Side-chain changes in a minibinder for shikimate kinase

The target is shikimate kinase from Lewinellaceae: MPEMEDKNTRIYLIGFMGCGKSYAGRHLAEAIGWSFLDLDRQIEQDAGRPISGIFAESGESAFRTMERSALHRTGELARTIISCGGGLPCFFDNMDWMNSRGITVFLNASVELLTERLSKDKGKRPLLKNLSGEELVAFIEGRLQERLPFYSQAGLRLDLNTGEETAWMQIQKALPVVMSKK

The starting minibinder is: SDEFFRSKLKKLSKSEIILISMLQGDSDAFVENAQKMNKDELIELGIKLAKVSDVVKKAIEKIPD

A model of the two together, with the target as the first chain:
């Protein structure tokens, strides 16, 4: 299977939740004529139940094992964009695994951007104002600091901000250079 | 206990229970699943998460009386 051995045939999108991995992945796949796979949804299909149920009934360790297995099955795919759950890069050898078999793209959203996206229902629900913006920011900052050493191992990092080109367009522009690397 | 966690979670809105659940389930798919639940379902999710996640457990324990 020569095409499956070519790491340029798989692109893994990683980053904190709310950074837009699935949106970017779907649009990139359409733009370059590739397939798109949302790995979290694939895990749900394989398990026959939602991820919330897997966590609640089986715990994080079981979910992370299922997640690794689903990730490894993507090695059989060609010409595919894969969006990965926010915690996936932080477990087992998943970053090393992905970097040996595909192009990894870290969608680096600022704490400010993530806070805005995760709190956009804030004005519609008064009790979210009792969870101050500072508490949400502290949560995001702490979790992101824990995960950043893993996300930073990606072969390509995109710094997202409001008003710039969409993430998928930036990835598409970067692909010729990234794919020319051995 | 389940009853302790349930009494705490009943004081929250659906949105607040979802936010606490996000402390463990940090994927877009997890949040989408939780957003489809009614409040009773979200309370039961929170109770189950408290048993498998210390960060969720501690967050529930901090809910004022």

Every structure and effect described here is a computed prediction, and none comes from a binding measurement.

What happens on changing binder leucine 49 to aspartate? In helix 4, this leucine rests against target Phe55 and Ala56. Predicted affinity is about the same, so the starting design remains the current lead. Asp49 finds no steady partner, but the binder shifts, and new contacts from helix 2 may offset the loss.

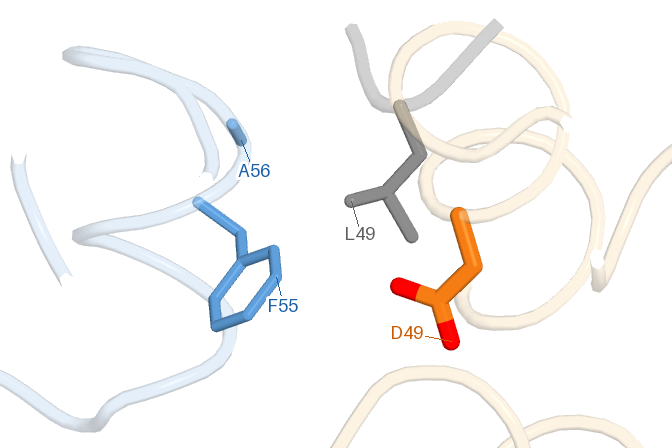
Binder leucine 49 to aspartate beside target Phe55 and Ala56, with the old side chain gray, the new one orange and target residues blue. Here and below, any dashes link polar atoms that lie close in one sampled model; the discussion ignores those that don't recur across predictions.

What about glutamate 16 to proline, aspartate 26 to serine and valine 31 to proline? The binder's loop residue Asp26 touches target Met17 and forms salt bridges with Arg143 and Arg147, while the other two only graze the target. Predicted affinity is lower, and the mutant cannot be placed reliably. Losing the salt bridges could be responsible, as could prolines disrupting helices 2 and 3.

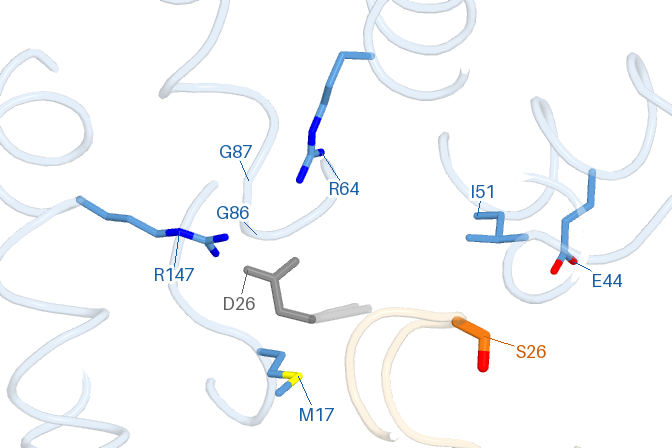
Aspartate 26 to serine, overlaid on the earlier pose, near target Met17 and Arg147.

How does the binder take serine 15 to valine, glutamate 16 to arginine and aspartate 28 to alanine? The first two, in helix 2, brush the target loop around Leu128, and Asp28 in helix 3 hydrogen-bonds to the backbone of target Gly18. Predicted affinity hardly moves, and the current lead stays. All three replacements make only glancing contact, suggesting that the hydrogen bond is dispensable at this stage.

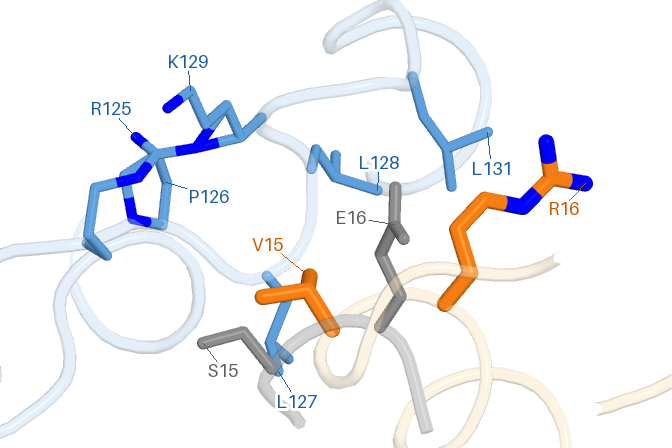
Serine 15 to valine and glutamate 16 to arginine near target Leu128, Lys129 and Leu131.

What if those same lightly engaged residues change differently: serine 15 to tyrosine, glutamate 16 to tryptophan and aspartate 28 to leucine? This mutant has lower predicted affinity and an uncertain pose. Since these positions accepted other replacements, the added bulk may be hard to accommodate.

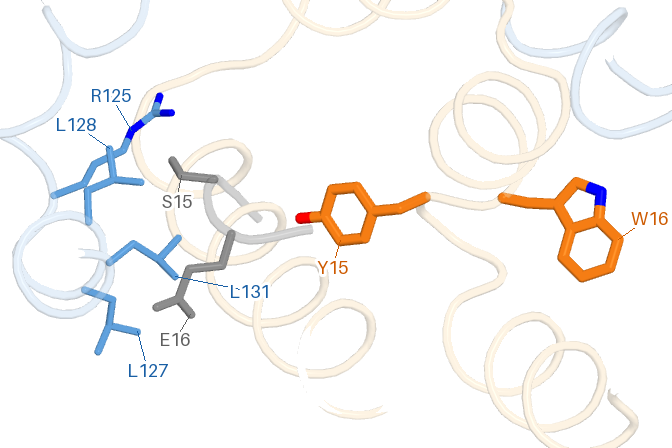
Serine 15 to tyrosine and glutamate 16 to tryptophan, overlaid on the earlier pose, near target Leu128 and Leu131.

What comes of leucine 19 to phenylalanine, where helix 2 meets target Leu131? Predicted affinity is much higher, and this mutant becomes the current lead. Phe19 keeps that contact and also reaches target Glu135, Leu136 and Phe139. The broader ring probably covers this largely hydrophobic patch more fully.

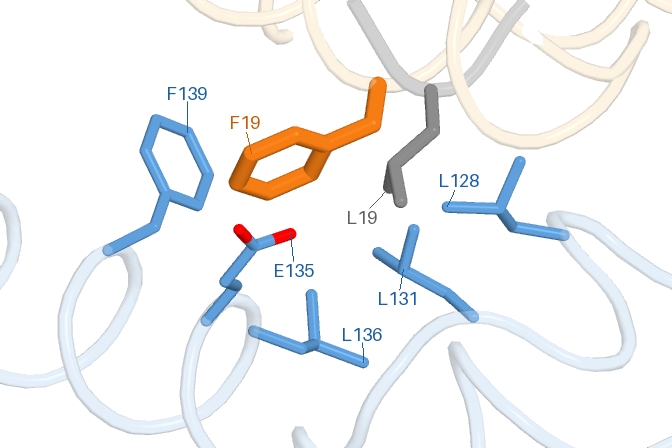
Leucine 19 to phenylalanine among target Leu128, Leu131, Glu135, Leu136 and Phe139.

How about serine 27 to isoleucine, valine 31 to alanine and glutamine 35 to arginine? In the current lead, loop residue Ser27 skims target Asp40, Val31 lies against target Met17 and Leu127, and Gln35 in helix 3 hydrogen-bonds to the target backbone at Pro126 and Leu127. Predicted affinity is much lower, with no dependable pose. Weakened helix 3 contacts or a greasy group beside an acid could each contribute.

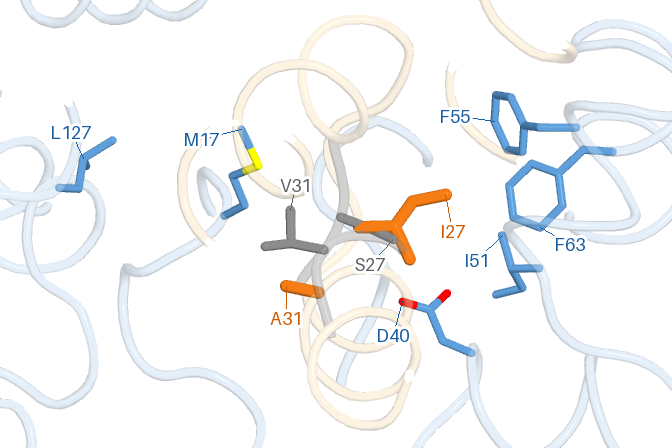
Serine 27 to isoleucine and valine 31 to alanine near target Met17, Asp40 and Leu127.

Does glutamate 16 to glutamine make a difference where the binder grazes target Leu131? Predicted affinity comes out much lower. Gln16 settles against target Asn130 and Leu131, while binder Asn33 loses hydrogen bonds to the backbone of target Ile51 and Ser52. Those distant losses may matter, but the contacts do not readily explain so large an effect.

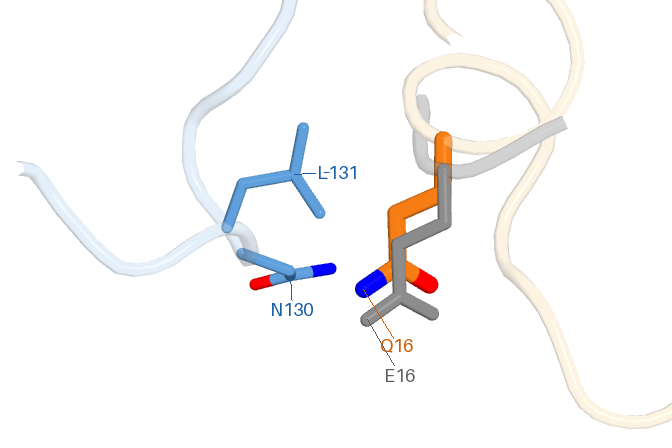
Glutamate 16 to glutamine beside target Asn130 and Leu131.

What follows from glycine 25 to phenylalanine, serine 27 to asparagine and lysine 39 to aspartate? The two loop residues lightly touch target Phe55 and Asp40, respectively, and Lys39 in helix 4 has no steady target partner. The result is much higher predicted affinity, and all three changes join the current lead. Phe25 lies against target Phe55 and Glu60, Asn27 hydrogen-bonds to target Asp40, and binder Asp28 gains a salt bridge to target Lys21. Asp39 stays unengaged, so a better-fitting loop is the likely reason, though no change is tested alone.

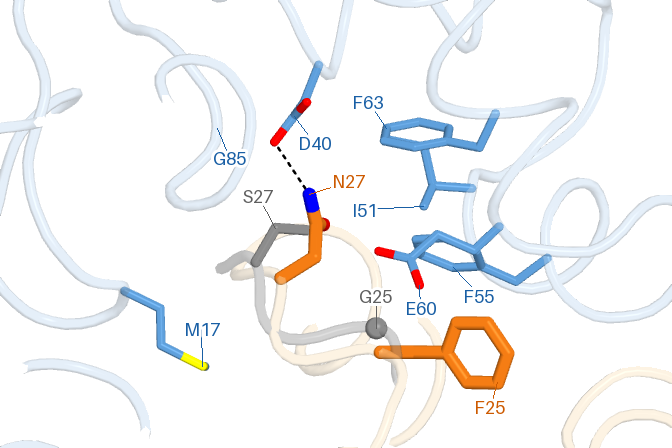
Glycine 25 to phenylalanine and serine 27 to asparagine near target Asp40, Phe55 and Glu60.

And phenylalanine 25 to glutamine, replacing the ring against target Phe55 and Glu60? Predicted affinity is far lower. Gln25 still reaches target Phe55 but not Glu60, and the salt bridge to target Lys21 disappears. The ring seems to provide packing that also steadies neighboring contacts.

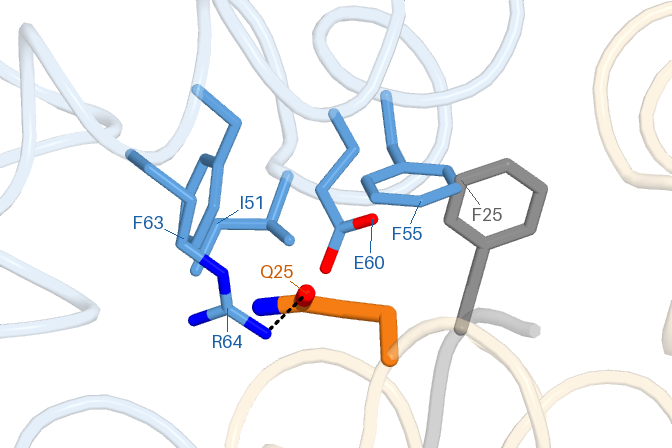
Phenylalanine 25 to glutamine near target Phe55, Glu60 and Phe63.

What do aspartate 28 to asparagine, valine 31 to asparagine and lysine 48 to glutamine do together? Asp28 pairs with target Lys21, Val31 touches target Met17 and Leu127, and Lys48 in helix 4 leans on target Ala56. The mutant has much lower predicted affinity and no trustworthy pose. Removing a charge pair and making a hydrophobic contact polar are both plausible causes.

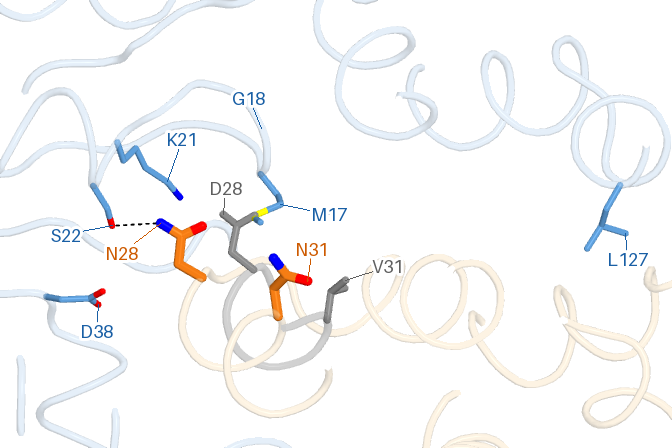
Aspartate 28 to asparagine and valine 31 to asparagine near target Met17, Lys21 and Leu127.

How do serine 15 to aspartate, glutamine 24 to isoleucine and valine 52 to threonine fare? Ser15 now rests on target Leu128, Gln24 in helix 2 hydrogen-bonds to target Glu60, and Val52 in helix 4 meets target Gly59. Together they give much lower predicted affinity. Asp15 makes little contact, the Ile24 backbone bonds to target Arg143 and Arg147, and Thr52 bonds to the backbone of target Phe55. These bonds apparently cannot repay the packing lost, including some by binder Phe19 and Phe25.

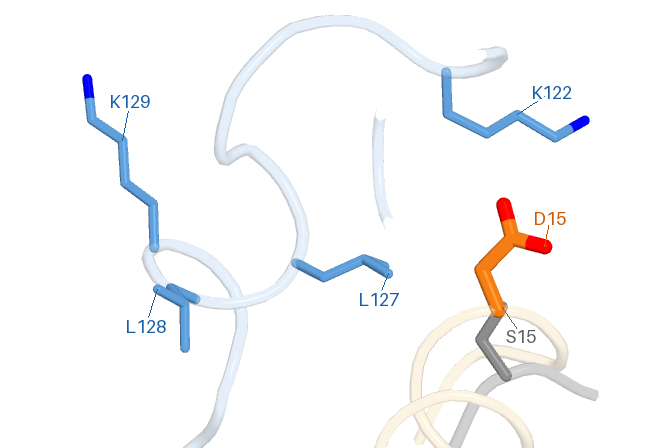
Serine 15 to aspartate near target Leu127, Leu128 and Lys129.

What if only that partner of target Glu60 changes, glutamine 24 to arginine? Predicted affinity is lower. Arg24 forms a salt bridge with the glutamate but also sits close to target Arg143, where repulsion may outweigh the gain.

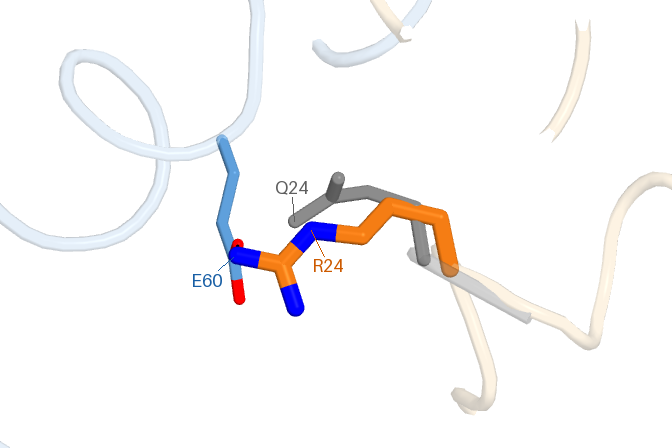
Glutamine 24 to arginine beside target Glu60.

What is the effect of leucine 23 to isoleucine, asparagine 27 to glutamine and aspartate 28 to tryptophan? Leu23 in helix 2 presses on target Phe139, while the others engage target Asp40 and Lys21. Predicted affinity ends up far lower. Gln27 keeps its hydrogen bond, but Ile23 leaves target Phe139, and Trp28 loses the bonds to target Gly18 and Lys21 while reaching Leu118. Either loss might account for the drop.

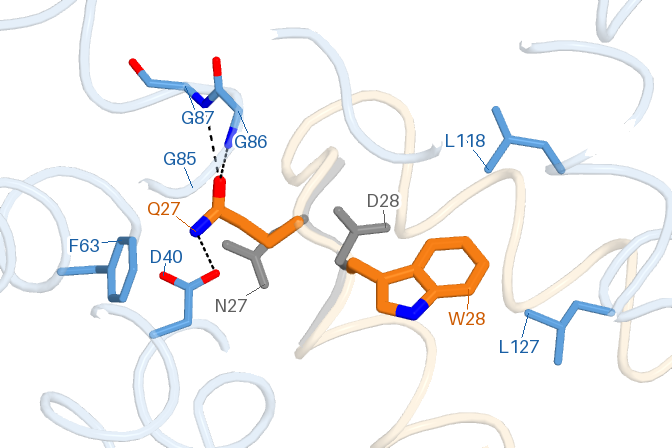
Asparagine 27 to glutamine and aspartate 28 to tryptophan near target Asp40, Phe63 and Leu118.

How does valine 52 to leucine play out against target Gly59? It leaves predicted affinity lower. Leu52 contacts target Ala56 instead, and binder Leu45 parts from target Ser52, suggesting that the longer side chain nudges helix 4 out of place.

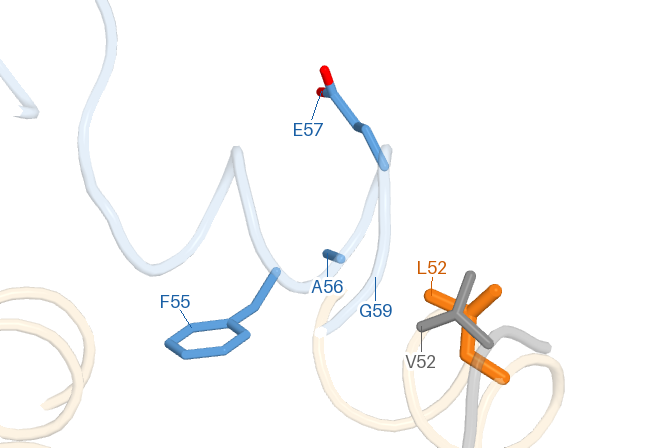
Valine 52 to leucine near target Ala56 and Gly59.

What about leucine 45 to glutamate, where helix 4 rests on target Ser52? Predicted affinity is much lower. Glu45 hydrogen-bonds to that serine, but the binder shifts, and its Gln24 and Phe25 both lose target Glu60. The leucine probably helps seat the binder in a way the new bond cannot.

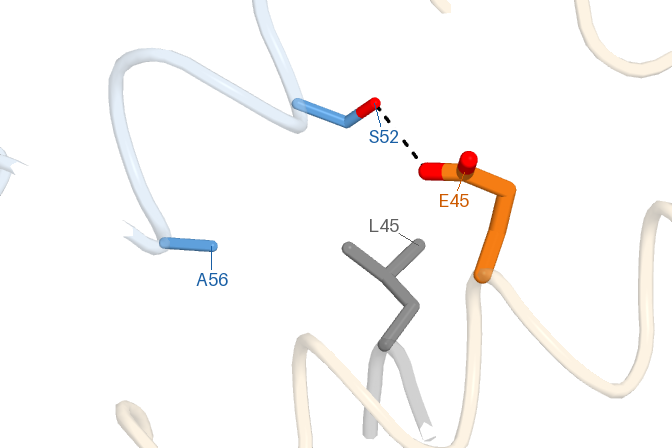
Leucine 45 to glutamate beside target Ser52 and Ala56.

What happens with alanine 29 to valine, phenylalanine 30 to glycine and leucine 49 to tyrosine? In helix 3, Ala29 touches target Asp40 and Phe30 covers target Ser52 and Phe55, while Leu49 meets target Phe55 and Ala56. This mutant's predicted affinity is far lower. Val29 adds target Arg41, Tyr49 moves to target Ser52, and Gly30 holds nothing steadily. The pose shifts and binder Phe19 loses much of its patch, perhaps because glycine removes a supporting ring and loosens the helix, though the other changes may contribute.

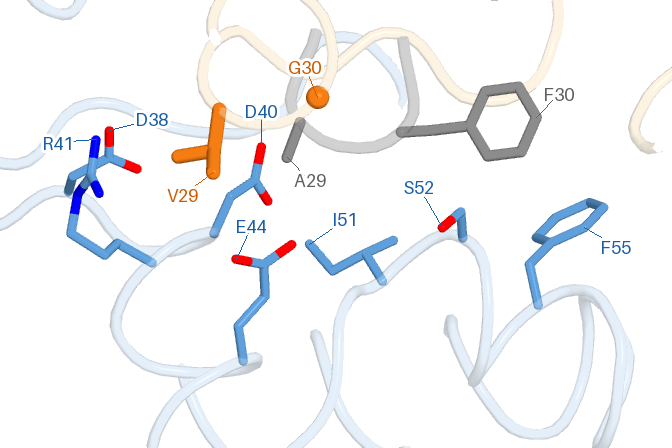
Alanine 29 to valine and phenylalanine 30 to glycine near target Asp40, Arg41, Ser52 and Phe55.

The best design overall carries Phe19, Phe25, Asn27 and Asp39, with a confidently modeled interface and much higher predicted affinity than the start: SDEFFRSKLKKLSKSEIIFISMLQFDNDAFVENAQKMNDDELIELGIKLAKVSDVVKKAIEKIPD

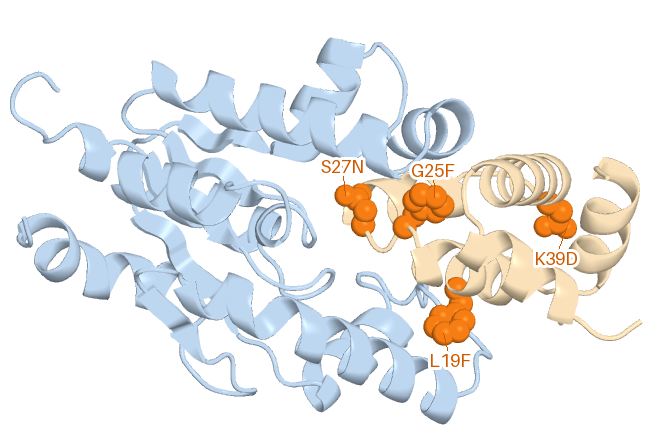
The final complex, with the target pale blue, the binder pale orange and side chains that differ from the start as orange spheres.

Against this target, the predictions most clearly favor two aromatic binder residues: Phe19 on the target patch of Leu128, Leu131, Leu136 and Phe139, and Phe25 against target Phe55. They also favor matched polar groups, with binder Asp26 facing target Arg143 and Arg147, Asn27 facing target Asp40, and Asp28 facing target Lys21. That evidence comes from combined changes, however, and alanine was tolerated at position 28 before its salt bridge appeared.

Around these anchors, the predictions favor keeping the binder's Glu16, a neutral hydrogen-bonding Gln24, a nonpolar Leu45 and a compact Val52, and more tentatively the hydrophobic Leu23, Phe30 and Val31. They argue against proline or glycine in the contacting helices, positive charge near target Arg143, and new polar contacts gained at the expense of existing packing.